Mutating a nanobody against perlustrin

The target is perlustrin, from the abalone Haliotis laevigata: LSCASCENAACPAIGLPCKPSEYVYTPCGCCPQCPLELGQPCGSFTQRCQFDLWCLRRKGNKIEAYKYVPWHLDFKGVCARVDV

The starting binder is a nanobody of 126 residues: QVQLVESGGGLVQAGGSLRLSCAASGRTSSINAFGWYRQAPGKQRELVAAILADGITAYGDFVKGRFTISRGNAKNTVYLQMNSLSVEDTAVYYCAAFSPRGDVLSISDGDDADYWGQGTQVTVSS

The two are predicted to dock like this:
């Protein structure tokens, strides 16, 4: 599945609370967003978590966490700190 | 380059409690999570509990609220409080540690950990 062109994308007025150097995009997204904060929902179709956070899912006795969630995995989690 | 030393195992009557401790030493700055595993004779090793740096925990289904994993004030010590023990809990208990593996962390049953302790025996008598 290919992404649509961003040529005609209309983005909301810029007022993002993060620095332009931190701007990130959703998969196939055309408009910048800030990285997700601790506790925010994340997954294959969201932008990534902040630099020091991982997208984490806990299911039963299994813990899975990705720093960069592959877009094809259909993964859903929550931004969490996993470093010791 | 990380060493894990368990303590606190022993013999206990059914219904009783034990607290296991694990001290980590060496290059522990790379550790993302700690876990407790157990293995009874003739059975596969299974995850008992895991804890991440921010306090996120997970427990094996068999725990049923009886065990609690926690970290000491020094982040290199991990505890397993075991309550309401039964004969089925008899096993060797291993402390385990997980380090970064690129952009992925996965903790589950089996031998996923990067570092293992030598184990401490827990024996529950009826």
């Amino acid at each position: 599945l290919s992404c649509a062109s961003c040529e005609n994308a209309a983005c909301p007025a810029i007022g993002l609370p993060c620095k332009p150097s931190e701007y990130v995009y959703t998969p196939c997204g055309c408009c910048p967003q800030c990285p997700l904060e601790l506790g925010q929902p994340c997954g294959s179709f969201t932008q990534r978590c902040q630099f020091d956070l991982w997208c984490l899912r806990r299911k039963g006795n299994k813990i899975e966490a990705y720093k960069y969630v592959p877009w094809h995995l259909d993964f859903k989690g929550v931004c969490a700190r996993v470093d010791v | 380059q990380v060493q894990l030393v368990e303590s606190g195992g022993g013999l206990v009557q059914a219904g009783g409690s034990l607290r296991l401790s694990c001290a980590a030493s060496g290059r522990t700055s790379s550790i993302n999570a700690f876990g407790w595993y157990r293995q009874a004779p003739g059975k596969q090793r299974e995850l008992v509990a895991a804890i991440l740096a921010d306090g996120i925990t997970a427990y094996g289904d068999f725990v049923k609220g009886r065990f609690t994993i926690s970290r000491g004030n020094a982040k290199n010590t991990v505890y397993l409080q075991m309550n309401s023990l039964s004969v089925e809990d008899t096993a060797v208990y291993y402390c385990a540690a997980f380090s970064p593996r690129g952009d992925v962390l996965s903790i589950s049953d089996g031998d996923d950990a990067d570092y293992w302790g030598q184990g401490t025996q827990v024996t529950v008598s009826s």

The site is built from the target's strands and loops between W54 and Y68, together with its C-terminal stretch from A80 to V84. In the starting design, the binder's third hypervariable loop, CDR3, pairs backbone to backbone with target I63, A65 and K67, like an added beta strand. CDR2 lies against target L56, R58, I63 and the C-terminal tail, which CDR1 also reaches. Numbering is sequential along each chain and follows no antibody scheme.

All structures and binding outcomes here are computed predictions, not measurements. Each trial mutates the parent sequence, meaning the best design so far, and is compared with it. Mutated positions always belong to the binder.

Trial 1 changes D to S at position 54 and R to K at position 101. As I read the prediction, the pair is a large gain for binding. Like the aspartate, binder S54 rests against target R81 and hydrogen bonds to its backbone, but it also contacts target V82 and pairs with it backbone to backbone. The smaller, uncharged side chain may let CDR2 settle closer to the tail. Position 101 has no steady contact before or after, so the serine is the likelier cause, though it is not tested alone. Both mutations are carried forward.

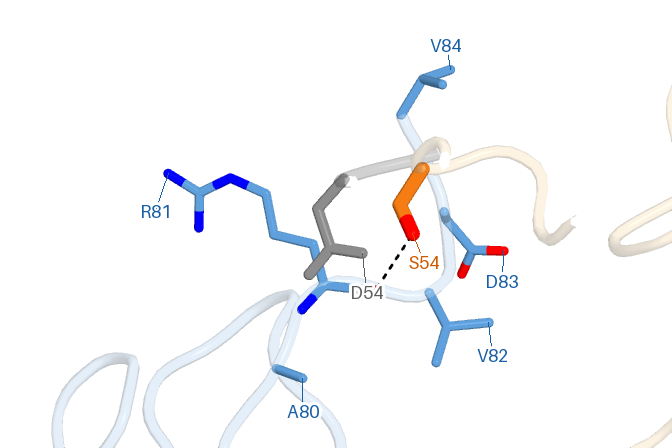
D to S at position 54 beside target R81, V82 and D83, with the old side chain gray, the new one orange and target residues blue. Each close-up shows one of several predicted models, with close polar atoms joined by dashes; only those that persist from model to model count as bonds in the text.

Trial 2 changes L to I at position 52, V to M at 104, L to F at 105 and D to Y at 109. Predicted affinity falls sharply relative to the parent sequence, which is kept. In the parent, binder L52 sits against target I63 and V82, while binder V104, L105 and D109 engage target Y66, A65 and N61 respectively. The variant cannot be placed reliably on the target, so its contacts cannot tell us which mutation is responsible.

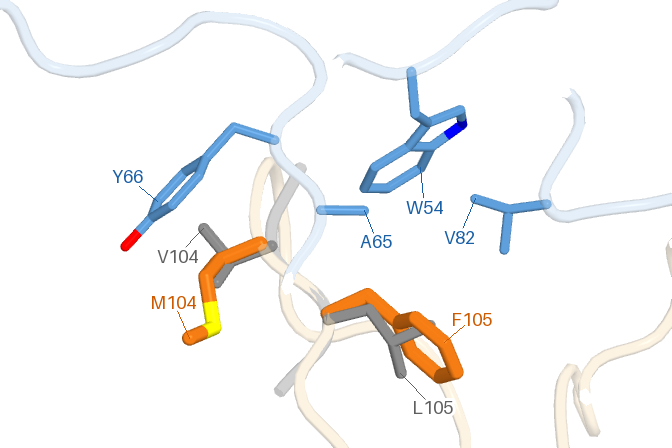
L to F at position 105 and V to M at 104, with target W54, A65, Y66 and V82.

Trial 3 changes A to M at position 50. The predicted effect is that binding gets much weaker. The alanine only grazes target I63, whereas the methionine presses against it. Meanwhile binder I107 loses its packing with that same residue, and binder I56 loses target R58. A plausible reading is that the long side chain crowds an interface that already fits, so an added contact need not be a benefit. The alanine stays.

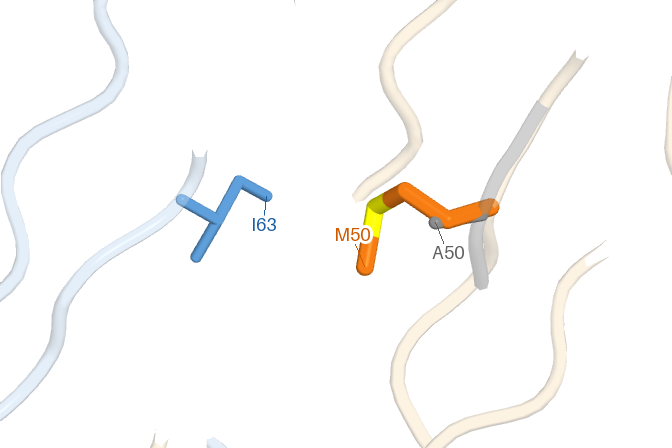
A to M at position 50, with target I63.

Trial 4 changes S to I at position 106. Modelled binding improves slightly. The serine brushes target I63 and E64, and the isoleucine brushes target K62, I63 and Y66, so contacts explain little. Beta-branched residues favor extended backbones, which might suit this strand-like part of CDR3. I106 joins the parent sequence.

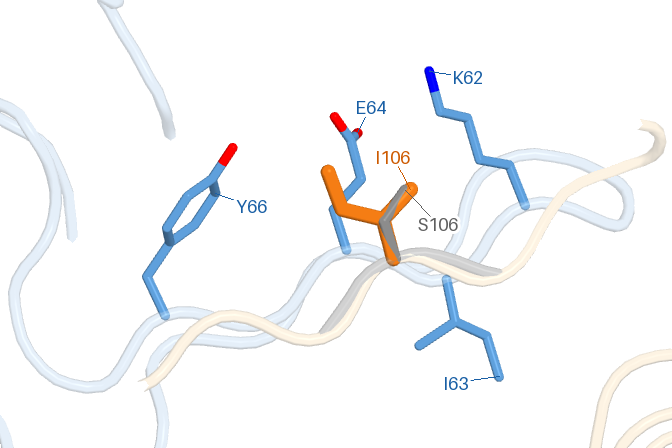
S to I at position 106, with target K62, I63, E64 and Y66.

Trial 5 changes N to L at position 32 and L to R at 105. I read this as a large predicted loss for binding. Binder L32 keeps the contact with target V82 and adds D83, and binder R105 keeps the backbone bond to target A65, but binder I107 no longer packs against target I63. A charge near the nonpolar target W54 and V82 may be costly, although the two mutations cannot be separated. Neither is kept.

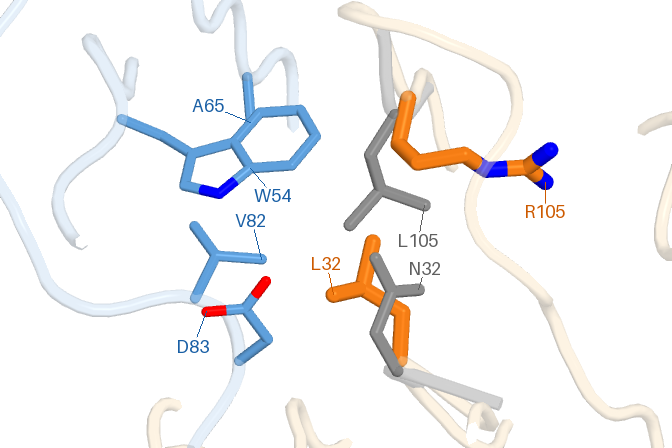
L to R at position 105 and N to L at 32, with target W54, A65, V82 and D83.

Trial 6 changes S to G at position 30, N to T at 32, A to N at 53 and S to R at 99. For this variant, predicted affinity rises slightly. Binder N53 retains the alanine's contacts with target V82 and D83 and adds a hydrogen bond to D83, a natural partner for an amide. Binder T32 touches the tail more lightly than the asparagine, and positions 30 and 99 make no lasting contact. Elsewhere, binder L47 gains a backbone hydrogen bond to target N61, binder A58 meets the same residue, and binder P100 meets target W54. The credit cannot be divided, and all four mutations go forward.

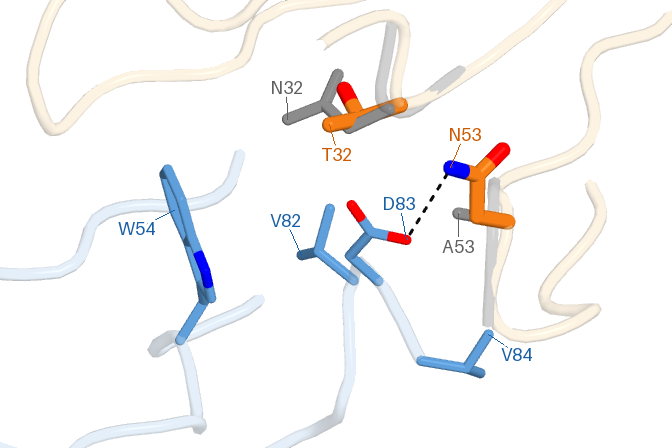
A to N at position 53 and N to T at 32, with target W54, V82, D83 and V84.

Trial 7 changes T to K at position 32, A to V at 58, L to F at 105 and D to N at 112. Binding is expected to get slightly weaker. Binder K32 forms a salt bridge with target D83, and binder F105 lays its ring against target W54 and V82. Position 58 keeps its partners, and 112 has none. However, binder L47 loses target N61 and binder I107 loses its packing with target I63, which may outweigh the additions. The parent sequence stands.

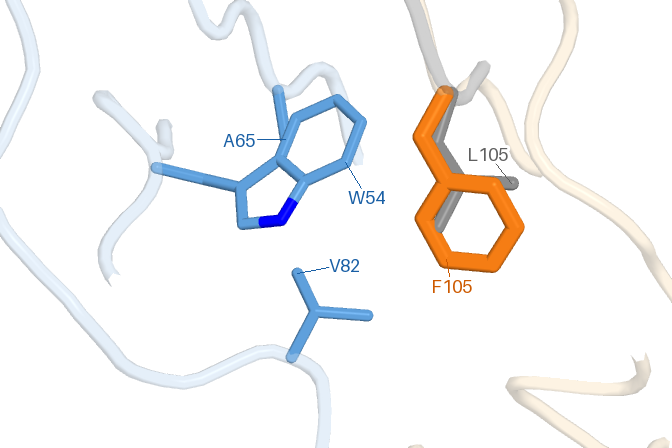
L to F at position 105, with target W54, A65 and V82.

Trial 8 changes S to D at position 54 and D to G at 103. Computed binding worsens. Binder D54 only skims target R81, and its neighbors loosen too, with binder L52 losing its packing and N53 its backbone bond to target V82. Binder G103 still pairs with the backbone of target K67, but has no side chain to rest on K67 and Y68. Either mutation could contribute, and both are dropped.

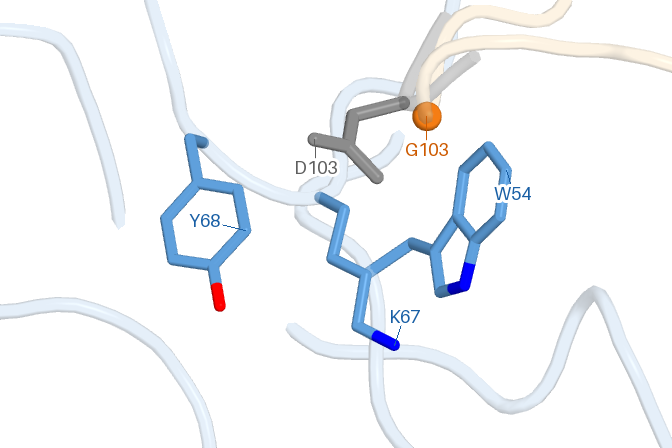
D to G at position 103, with target W54, K67 and Y68.

Trial 9 changes N to I at position 53. As I see the prediction, this is a non-event for binding. The isoleucine gives up the hydrogen bonds to target V82 and D83 and leans on target V84, while binder S54 loses its backbone bond to target V82. Nonpolar contact may make up for the lost bonds. The parent sequence keeps N53.

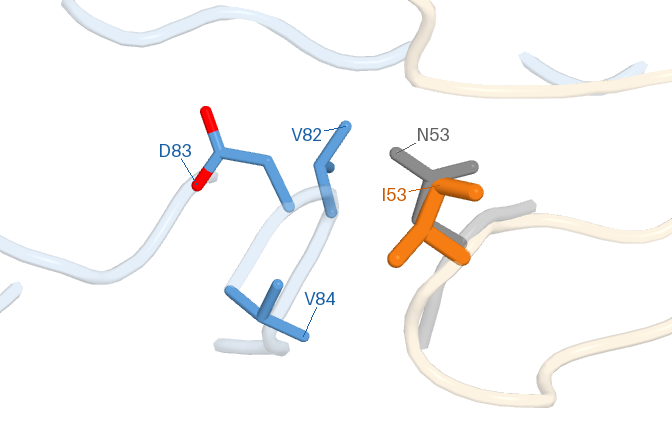
N to I at position 53, with target V82, D83 and V84.

Trial 10 changes I to T at position 106 and I to V at 107. Predicted affinity stays level. Position 106 remains in glancing contact, and binder V107 keeps the backbone bond to target I63 while losing the packing against it. Both replacements are beta-branched, and the backbone pairing seems to matter more here than side-chain reach. Neither is adopted.

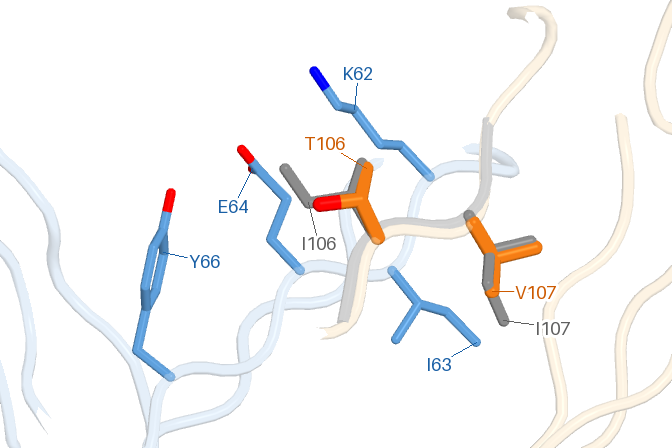
I to V at position 107 and I to T at 106, with target K62, I63, E64 and Y66.

Trial 11 changes D to W at position 103 and D to A at 109. The expected effect is slightly weaker binding. Binder W103 preserves the aspartate's contacts with target K67 and Y68. The methyl group of binder A109 cannot hydrogen bond to target N61, which also loses its bond to binder L47 and its contact with binder A58. This suggests that the cost arises around target N61. The parent sequence is unchanged.

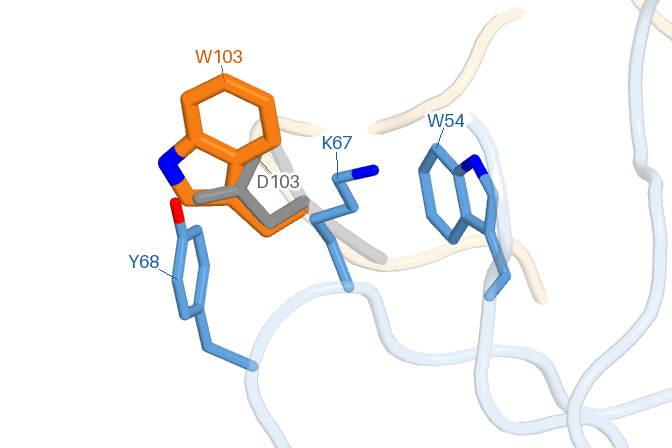
D to W at position 103, with target W54, K67 and Y68.

Trial 12 changes Y to T at position 59 and D to W at 103. Modelled binding holds. Either residue at 59 lies at the fringe of target G60 and N61, and the tryptophan again keeps the contacts with target K67 and Y68. Binder I107 loses its packing with target I63 at no evident cost, so that loss alone is unlikely to explain trials 3 and 5. Neither mutation is retained.

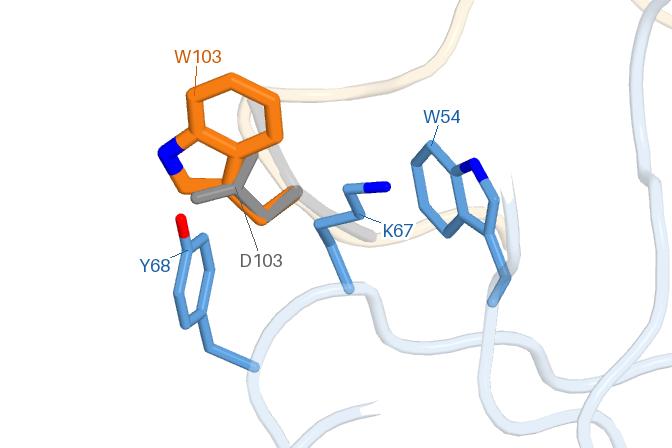
D to W at position 103, beside target W54, K67 and Y68.

Trial 13 changes N to L at position 53. I take the predicted result as neutral for binding. The leucine keeps the backbone bond to target V82 and lies against target D83, though it cannot offer D83 a side-chain hydrogen bond. As in trial 9, that bond appears dispensable, which cautions us against crediting it for trial 6. N53 remains.

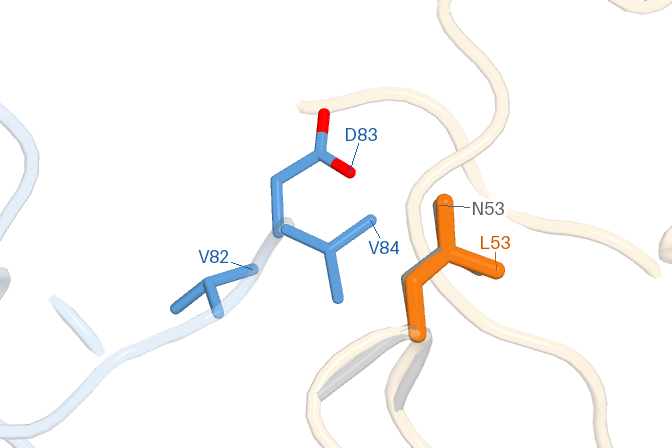
N to L at position 53, with target V82, D83 and V84.

Trial 14 changes A to V at position 58, I to T at 106, D to P at 109 and D to N at 112. Computed affinity stays about level with the parent sequence, which is kept. Binder V58 touches target N61 and I63 as the alanine does, while positions 106 and 112 have little or no contact. Binder P109 trades the hydrogen bond to target N61 for packing against it, and binder L105 now reaches target V82, which may balance the exchange.

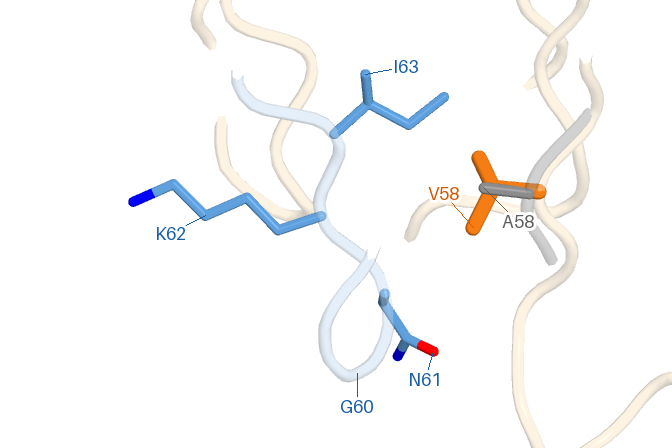
A to V at position 58, with target G60, N61, K62 and I63.

Trial 15 changes T to Y at position 32 and S to M at 54. Binding is predicted to get weaker. Binder Y32 gains packing with target V82 and V84, but binder M54 merely rests against target R81, without the serine's hydrogen bonds. Binder L52 also comes away from target I63 and V82. Bulk at 54 may push CDR2 out of place, though the tyrosine could share the blame. Both are discarded.

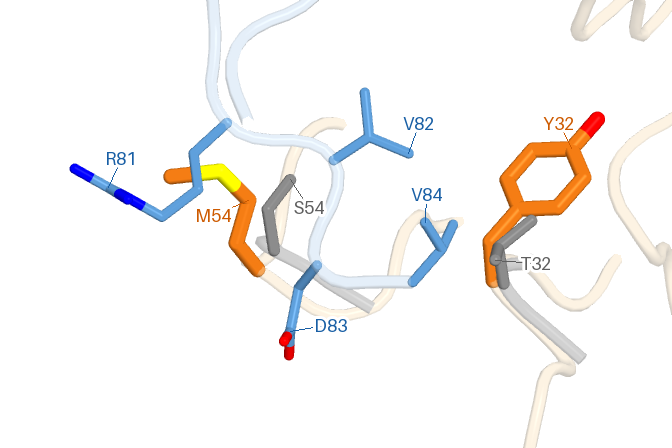
S to M at position 54 and T to Y at 32, with target R81, V82, D83 and V84.

Trial 16 changes D to P at position 109. Predicted binding holds. The proline ring again sits against target N61 in place of the hydrogen bond, and binder L105 again reaches target V82. Set beside the alanine of trial 11, this suggests that either polar or packing contact with target N61 will serve. The parent sequence keeps D109.

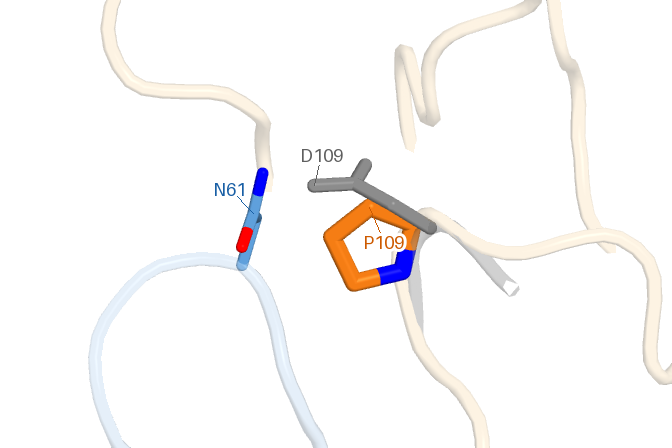
D to P at position 109, with target N61.

Trial 17 changes S to L at position 54. The way I see it, this is a predicted loss for binding. The leucine spreads over target R81, D83 and V84 but lacks the serine's hydrogen bonds, and binder N53 loses its own bonds to target V82 and D83. This trial isolates position 54. Aspartate, methionine and leucine differ in chemistry but are all larger than serine, so size is a reasonable explanation. S54 stays.

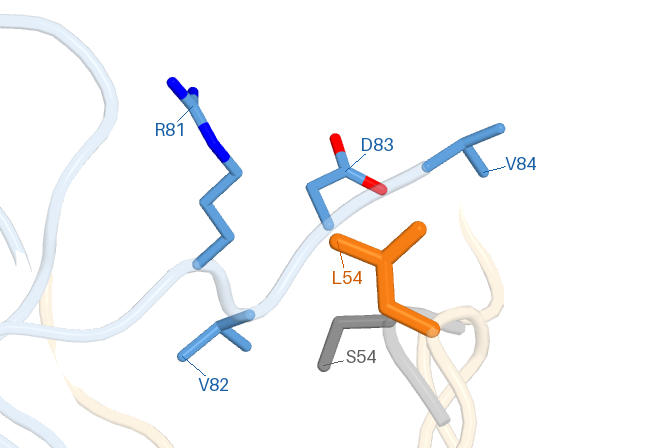
S to L at position 54, with target R81, V82, D83 and V84.

Trial 18 changes N to L at position 53 and D to P at 109. For this pair, modelled affinity stays level. The hydrogen bonds from these positions to target D83 and N61 disappear, but both partners remain in contact and the backbone bond to target V82 survives. Mutations that are neutral alone are here neutral together, and neither is adopted.

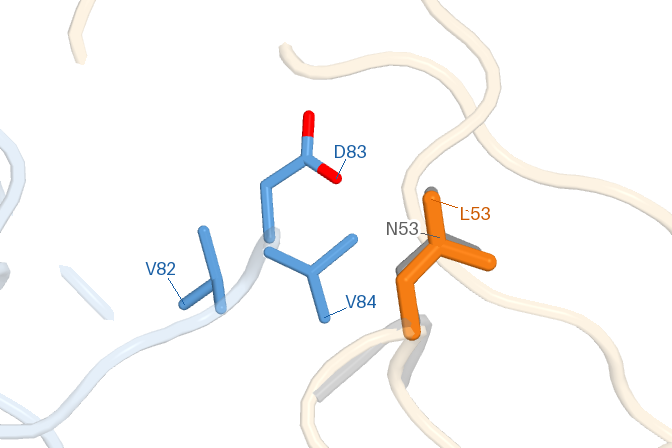
N to L at position 53, beside target V82, D83 and V84.

Trial 19 changes D to W at position 103. Binding is expected to be neither stronger nor weaker. The tryptophan keeps the backbone bond to target K67 and the packing with target K67 and Y68, so a negative charge seems unnecessary here despite the nearby lysine. This also points to the alanine at 109 as the likelier cause of the slight loss in trial 11. D103 is retained.

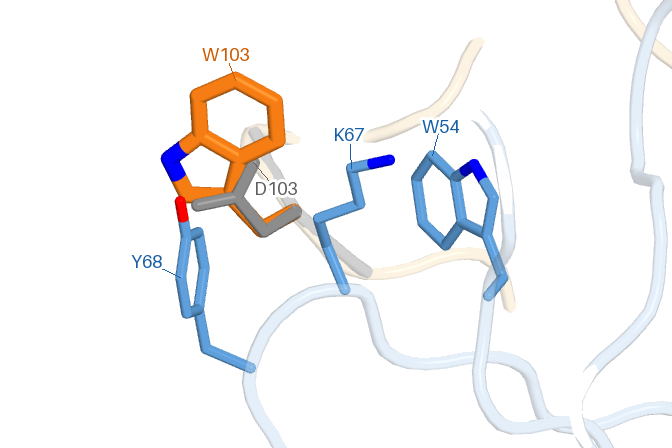
D to W at position 103, near target W54, K67 and Y68.

The best design is the parent sequence reached in trial 6, which is predicted to bind far better than the start. It carries G30, T32, N53, S54, R99, K101 and I106: QVQLVESGGGLVQAGGSLRLSCAASGRTSGITAFGWYRQAPGKQRELVAAILNSGITAYGDFVKGRFTISRGNAKNTVYLQMNSLSVEDTAVYYCAAFRPKGDVLIISDGDDADYWGQGTQVTVSS

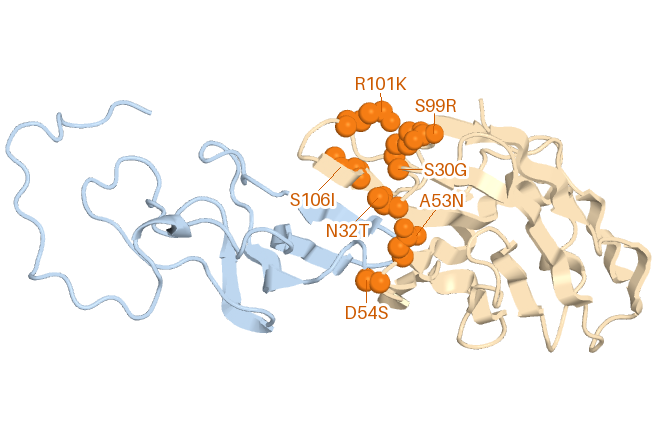
The whole final complex, with the target pale blue, the binder pale orange and the side chains that differ from the start as orange spheres.

The predictions favor a binder that pairs with this target's backbone along both the strand and the tail. Binder positions 103, 105 and 107 bond to target K67, A65 and I63, while binder 53 and 54 hold the tail around target V82, and binder L52 bridges target I63 and V82. The clearest preferences are for small side chains, serine at 54 and alanine at 50. Isoleucine is slightly favored over serine at 106.

Other binder positions allow more choice: asparagine, leucine or isoleucine at 53, aspartate or tryptophan at 103, and at 109 a residue that still reaches target N61, such as aspartate or proline. The predictions argue against bulk at 50 and 54, even when it adds packing. More tentatively, since these mutations appear only alongside others, they also argue against replacing binder L105 with arginine or phenylalanine, and against trimming position 103 to glycine or 109 to alanine.